# A nanobody against the PpiC domain of Shewanella SurA

The starting design is a 118-residue nanobody set against a helix and a neighbouring loop in the PpiC domain of the chaperone SurA from Shewanella sp. All structures and binding outcomes here are computed, not measured.

Target sequence: DVEYQIGHILIDVPNNPNSEQLEASSKRANAVLERLKSGEDFRRTAIASSSGPKALEGGIWDYMNINEMPTLFAEVINGAKKGDIIGPIKSGAGFHIIKIMD

Starting design: QVQLQESGGGLVQAGGSLRLSCAASGSTFRIKSGGWYRQAPGKEREFVAAILSYDETFYADSVKGRFTISRDNAKNTVYLQMNSLKPEDTAVYYCAVTFPGIPDGFYWGQGTQVTVSS

Numbering is sequential along each chain and follows no antibody scheme. Residues belong to the binder unless identified as the target's.

On the target's helix, Ile47 is surrounded by the binder's Phe47, Leu52 and Phe58, and its backbone accepts a hydrogen bond from Tyr37. Glu56 and Asp61 form salt bridges with target Arg43 and Arg44, respectively. In the target's loop, Leu56 rests against the binder's Ser33, Tyr37, Leu52, Thr98 and Phe106, while Lys32 pairs with target Glu57.

Each trial makes replacements in the baseline, the best design so far, and is compared with it.

## CDR2 and CDR3 across the helix and loop

Trial 1 changes Leu52 to Ser and Tyr59 to His, both in CDR2, and the prediction is a large loss in affinity. Leu52 spans target Ile47 and Leu56, and the backbone of Tyr59 hydrogen-bonds to target Arg44. The variant cannot be placed reliably on the target. A small polar serine plausibly leaves the hydrophobic pair poorly covered, although histidine may contribute. The baseline stands.

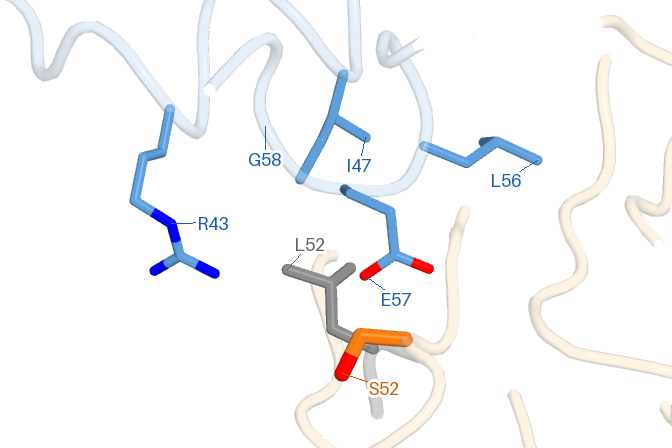
Leu52 to Ser near target Ile47 and Leu56, with the old side chain gray, the new one orange and target residues blue. Here and below, any dashes link polar atoms that lie close in one sampled model; the description keeps to bonds found in a majority of the models.

Trial 2 changes Thr98 to Ser and Pro103 to Ser in CDR3. With both in place, the binder is predicted to outperform the baseline. Thr98 lies against target Leu56, whereas serine, a methyl group smaller, only grazes target Leu56 and Glu57. Position 103 has no lasting contact before or after. The contacts do not explain the gain, though removing proline may let CDR3 settle differently. Both replacements are carried forward.

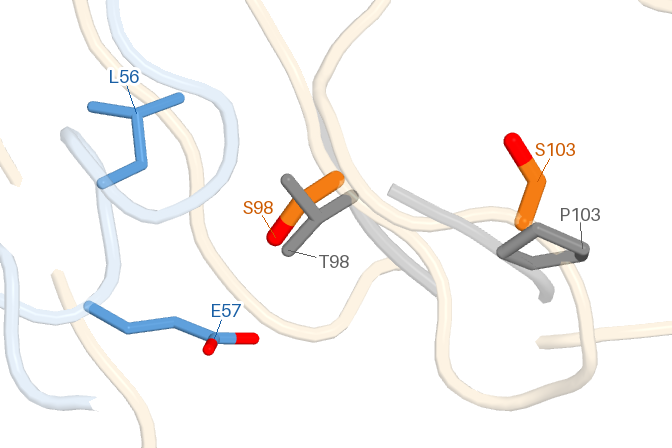
Thr98 to Ser and Pro103 to Ser, with target Leu56 and Glu57.

In trial 3, the variant with Tyr59 to Phe and Ser98 to Lys is expected to bind the target worse. Phe59 keeps the backbone hydrogen bond to target Arg44. Lys98 brushes target Pro53, Leu56 and Glu57 without forming a salt bridge, so it may bring an uncompensated charge into the interface. Neither replacement is kept.

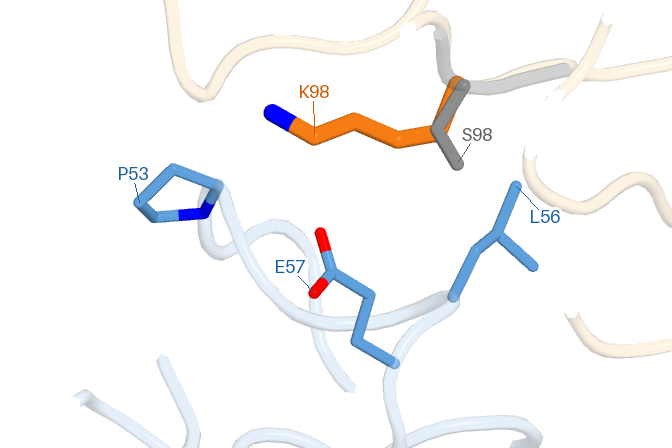
Ser98 to Lys, with target Pro53, Leu56 and Glu57.

Under Leu52 to Val, in trial 4, the modelled interface becomes weaker. Leucine fits against target Ile47, Leu56 and Glu57, while the shorter valine only just reaches target Arg43, Ile47 and Leu56. Ser98 gains a hydrogen bond to target Glu57, apparently too little to repay the lost packing. The baseline is unchanged.

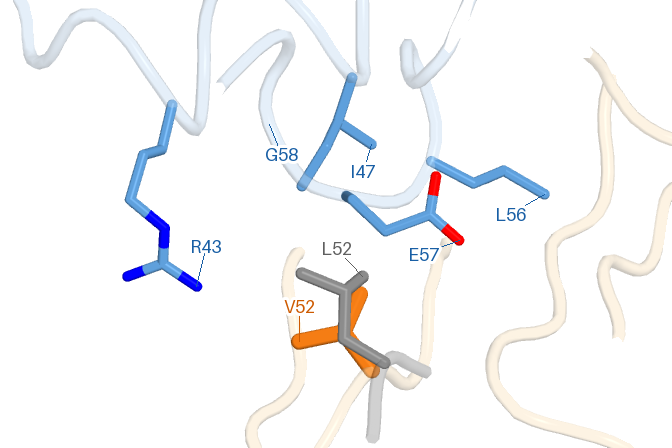
Leu52 to Val, with target Arg43, Ile47, Leu56 and Glu57.

For trial 5, the model suggests that Asp104 to Arg, in CDR3, hardly affects recognition of the target. Aspartate's salt bridge with target Lys54 gives way to a glancing contact with target Pro53. Tolerance of this charge reversal suggests that the bridge is worth little, as is common for ion pairs exposed to water. Arginine is not adopted.

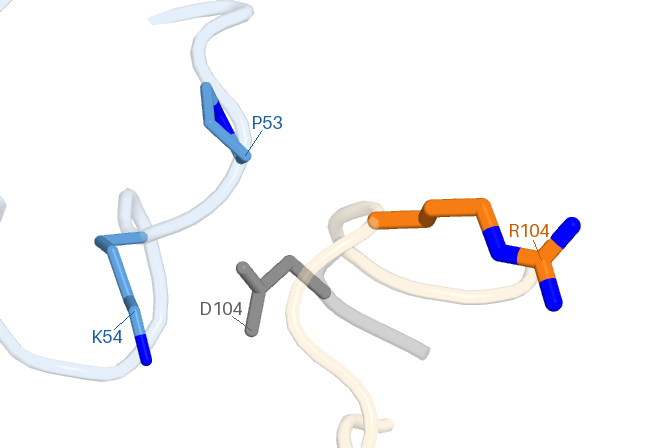
Asp104 to Arg, with target Pro53 and Lys54.

## Around target Leu56 and Arg44

Trial 6 changes Gly35 to Phe in CDR1, and the computed result is a large drop in affinity. Gly35 makes faint contact with target Leu56, and the variant has no dependable bound arrangement. There is probably no room for a ring where glycine has only a hydrogen. Glycine stays.

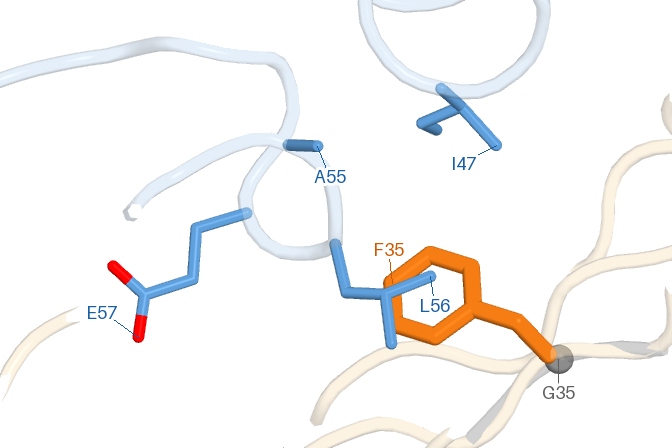
Gly35 to Phe, laid onto the earlier design's pose, with target Ile47, Ala55, Leu56 and Glu57.

With Gly34 to Lys in place, in trial 7, the binder is predicted to fall far below the baseline. This neighbouring glycine also skims target Leu56, and again the variant finds no convincing fit. A long, charged side chain may crowd the site or disturb the nanobody's own fold. The replacement is dropped.

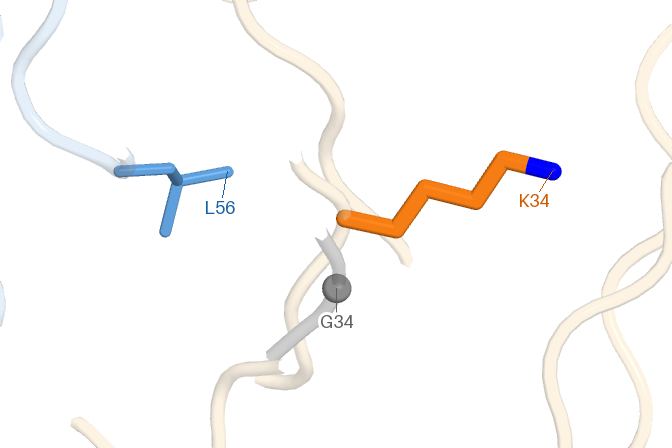
Gly34 to Lys, with target Leu56.

Trial 8 combines Ser33 to Gly, Phe58 to Tyr, Ser98 to Ala and Phe106 to Asp, across all three CDRs. This variant is expected to bind far worse. In the baseline, Ser33 touches target Leu56 and hydrogen-bonds to its backbone, with Ser98 close by. Phe58 covers target Arg44 and Ile47, and Phe106 covers target Ala55 and Leu56. No trustworthy complex emerges for the variant. A carboxylate at the nonpolar contact of position 106 is a reasonable suspect, but the effects cannot be separated, and all four replacements are discarded.

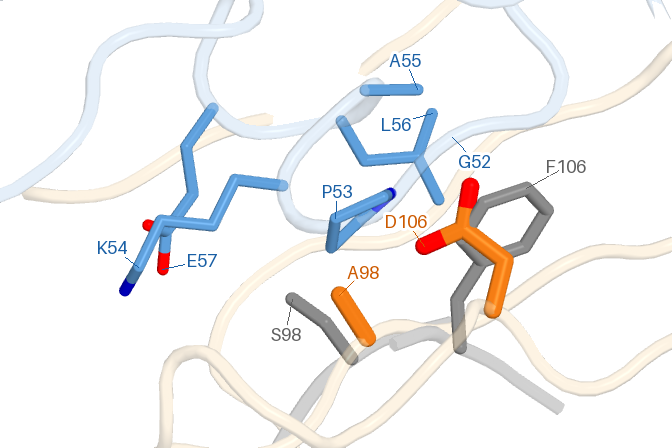
Phe106 to Asp and Ser98 to Ala, with the target loop from Gly52 to Glu57.

Under Tyr59 to Phe alone, in trial 9, the modelled interface is about as strong as before. The hydrogen bond to target Arg44 comes from the binder's backbone and survives removal of the ring hydroxyl. This points to Lys98 as the likely source of the loss in trial 3. The baseline keeps Tyr59.

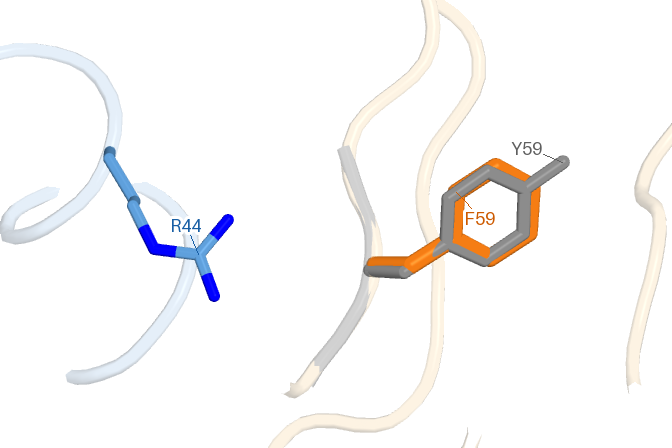
Tyr59 to Phe, with target Arg44.

Trial 10 changes Lys32 to Glu, Ser33 to Pro, Ser98 to Arg and Phe106 to His, and the model suggests that this severely hinders recognition. The variant's position on the target is too uncertain to show new contacts. Glu32 could repel target Glu57, the former partner of Lys32, and Pro33 lacks serine's means of bonding to the backbone of target Leu56. Arg98 adds bulk and charge near that leucine, and His106 offers it a more polar ring. Any of these may matter, and none is retained.

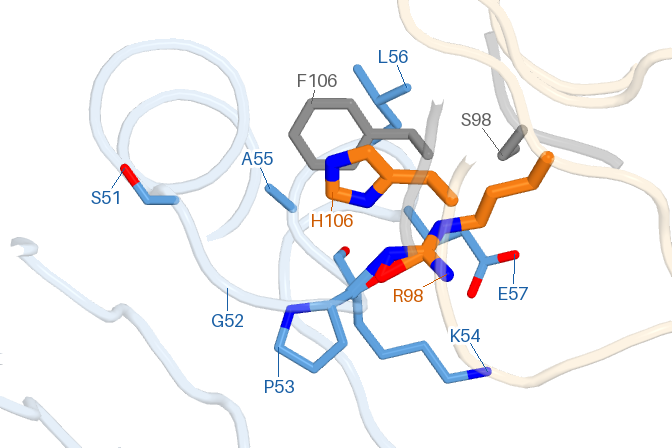
Phe106 to His and Ser98 to Arg, with the target loop from Ser51 to Glu57.

## CDR3 and its neighbours along the target loop

Trial 11 changes Phe106 to Leu, and the prediction is a gain in affinity. Phenylalanine lies against target Ala55 and Leu56, while leucine keeps only the contact with target Leu56. The shorter contact list does not itself explain the gain, but a smaller side chain that is still hydrophobic may fit the loop more comfortably. Leu106 joins the baseline.

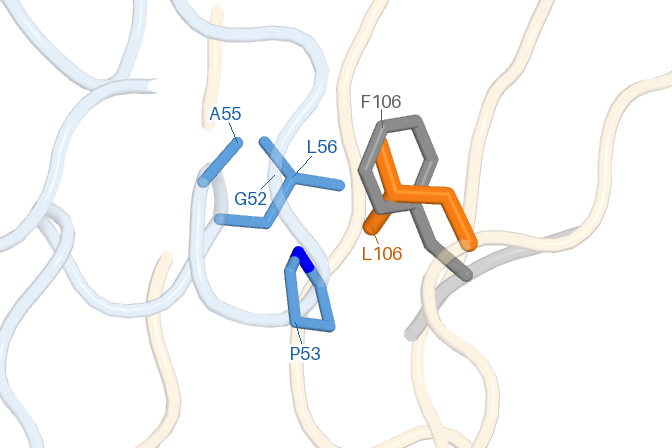
Phe106 to Leu, with target Gly52, Pro53, Ala55 and Leu56.

With Asp104 to Tyr in place, in trial 12, the binder is predicted to roughly match the baseline. Asp104 no longer has a steady partner on the target in this background, and tyrosine finds none either, which is consistent with the lack of effect. Aspartate remains.

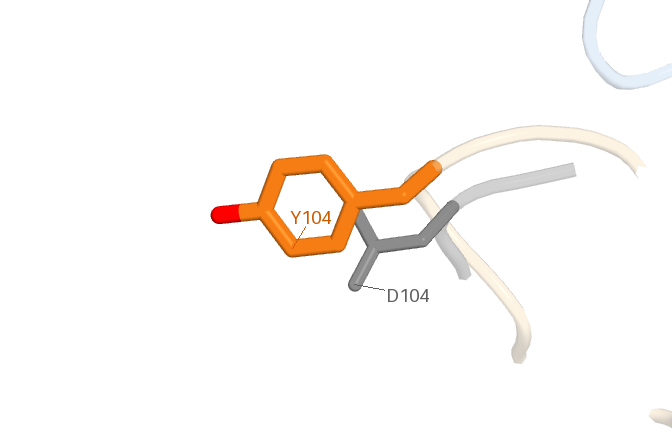
Asp104 to Tyr, with no target residue near enough to be drawn.

In trial 13, the variant with Ser33 to Leu and Leu106 to Lys is expected to bind far worse. Both original residues contact target Leu56, and the variant cannot be seated with any certainty. Leu33 trades a hydrogen-bonding hydroxyl for bulk, while Lys106 brings charge to a hydrophobic contact. Either could be responsible, and both are set aside.

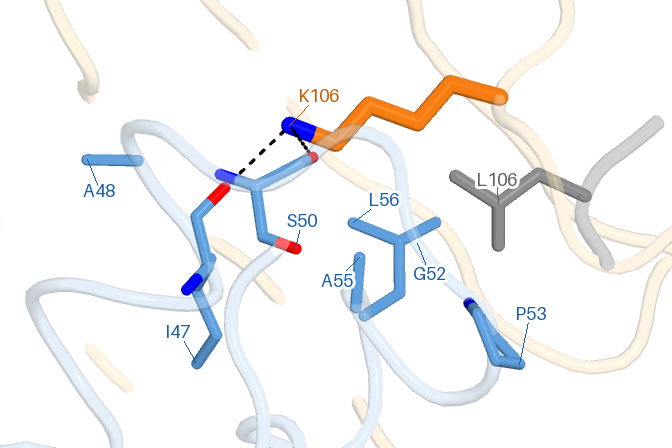
Leu106 to Lys, with target residues including Ile47, Pro53, Ala55 and Leu56.

Under Phe58 to Tyr and Gly105 to Lys, in trial 14, the modelled interface weakens. Tyr58 preserves the CDR2 packing against target Arg44 and Ile47 and adds a hydrogen bond to target Arg43. In CDR3, Lys105 loses glycine's light touch on target Pro53. The loop may need glycine's flexibility, although a cost from Tyr58 cannot be excluded. The baseline holds.

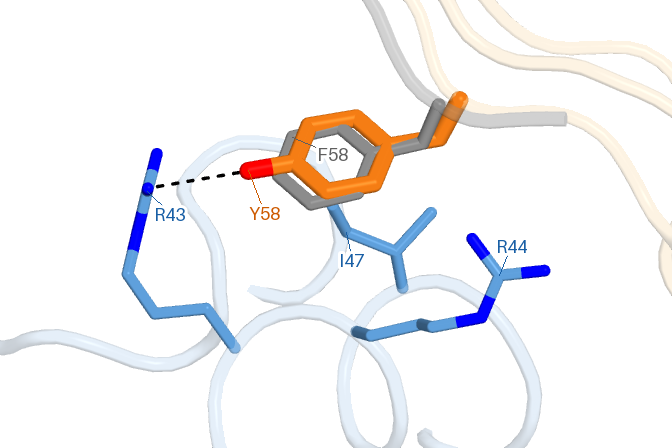
Phe58 to Tyr, with target Arg43, Arg44 and Ile47.

Trial 15 changes Leu52 to Val and Ser53 to Arg in CDR2, with Pro100 to Thr and Asp104 to Tyr in CDR3. The model suggests that the combination enhances recognition. Where Asp104 has no steady contact, Tyr104 nestles against target Pro53, Lys54, Trp61 and Asp62, and hydrogen-bonds to both the backbone and side chain of that aspartate. A ring tipped with a hydroxyl suits this partly nonpolar, partly polar patch. Val52 again loosens the contact with target Ile47 and Leu56, and positions 53 and 100 make no sustained contact before or after.

The wider interface also shifts. Framework Glu44 meets target Arg28, Arg45 hydrogen-bonds to target Ser51, and Ser33 moves its hydrogen bond from target Leu56 to target Glu57. The salt bridges of Lys32 and Asp61 disappear. Since Val52 alone was unfavorable on an earlier baseline and Tyr104 alone was neutral, the replacements may cooperate, perhaps by repositioning CDR3 so that tyrosine reaches the target. All four are carried forward.

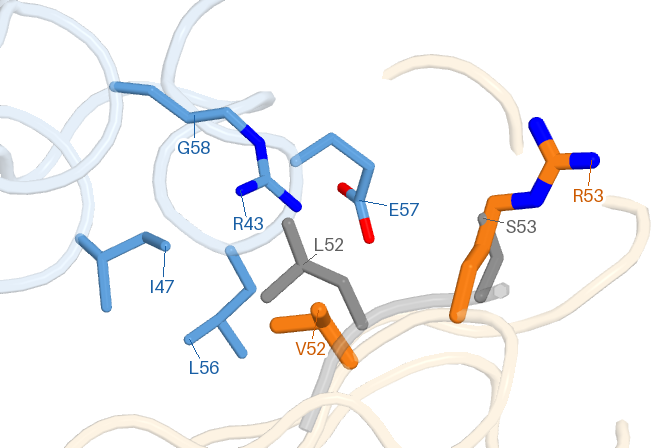
Leu52 to Val and Ser53 to Arg, with target Arg43, Ile47, Leu56 and Glu57.

Trial 16 changes Ser33 to Pro, and the computed result is a large loss in affinity. Proline still rests on target Leu56 but cannot donate a hydrogen bond to target Glu57. That glutamate also loses its bond from Ser98 and its packing with Lys32. Arg53 gains a salt bridge to it, and Lys32 is no longer close to the like charge of target Lys54, but these changes apparently do not compensate. Ser33 stays.

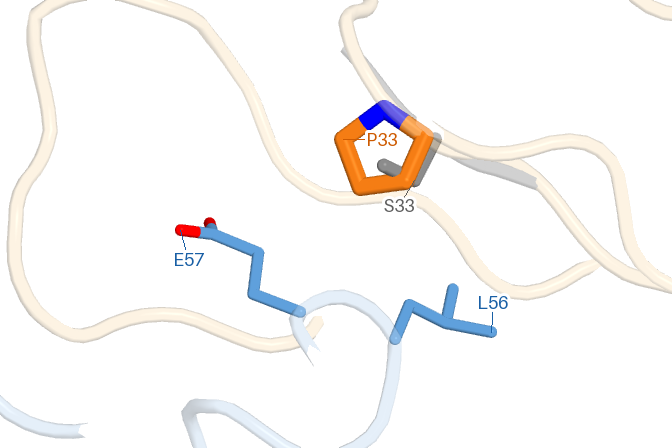
Ser33 to Pro, with target Leu56 and Glu57.

Trial 17 changes Val52 to Leu, Ser98 to Glu, Tyr104 to Asp and Leu106 to Phe. With these in place, the binder is predicted to underperform the baseline by a wide margin. Leu52 and Phe106 recover their starting contacts, the Lys32 and Asp61 salt bridges return, and Ser33 bonds to the backbone of target Leu56 again. However, Asp104 makes none of tyrosine's contacts, and the framework lets go of target Arg28 and Ser51. Glu98 hydrogen-bonds to the target backbone from Lys54 to Leu56 but sits near the negative charge of target Glu57. Lost contacts and repulsion are both plausible causes, and the set is rejected.

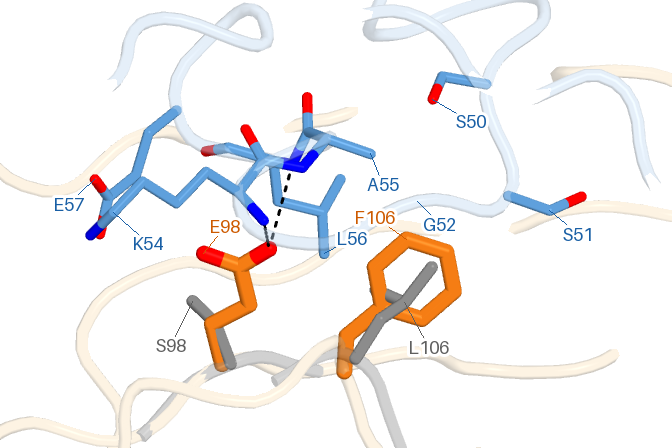
Ser98 to Glu and Leu106 to Phe, with target Ser51, Lys54, Ala55, Leu56 and Glu57.

## The whole interface

The best design is that of trial 15, predicted to bind far better than the start. It carries Val52, Arg53, Ser98, Thr100, Ser103, Tyr104 and Leu106.

Final design: QVQLQESGGGLVQAGGSLRLSCAASGSTFRIKSGGWYRQAPGKEREFVAAIVRYDETFYADSVKGRFTISRDNAKNTVYLQMNSLKPEDTAVYYCAVSFTGISYGLYWGQGTQVTVSS

Its CDR3 follows the target loop closely. Ser103, without a partner when first introduced, now hydrogen-bonds to target Lys54 and Asp62. Gly105 pairs backbone to backbone with target Pro53, and Leu106 lies against target Ser51 and Leu56.

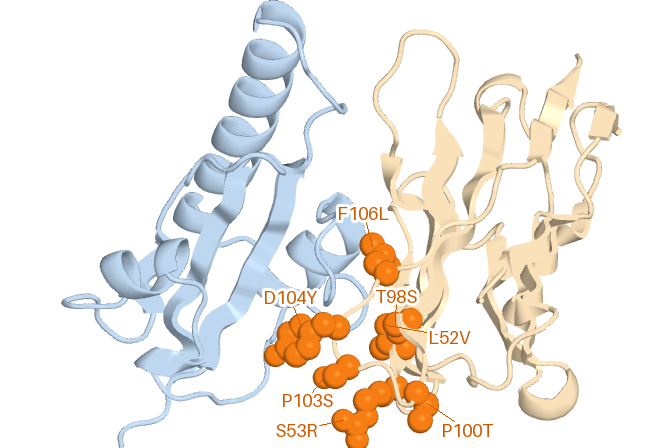
The final complex, with the target pale blue, the binder pale orange and side chains that differ from the start as orange spheres.

The predictions favor a binder that covers target Ile47 and Leu56 with nonpolar side chains and surrounds them with polar contacts. On the helix, the aromatic Phe47 and Phe58 provide the cover, supported by Tyr37 and acidic Glu56. Position 59 works through its backbone and accepts either tyrosine or phenylalanine. Around target Leu56, the favored residues are leucine at 106, glycine at 34 and 35, and small hydrogen-bonding serines at 33 and 98. Ser103, Tyr104 and Gly105 extend the interface toward target Trp61 and Asp62, but tyrosine engages there only in company with other replacements. Valine at 52 is likewise supported only in that combination, since alone it fares worse than leucine.

The predictions disfavor the bulky replacements tried at 34 and 35, proline at 33, and every tested combination that puts a charge at 98, 105 or 106. Overall, they favor a close fit along the target loop over the preservation of individual salt bridges.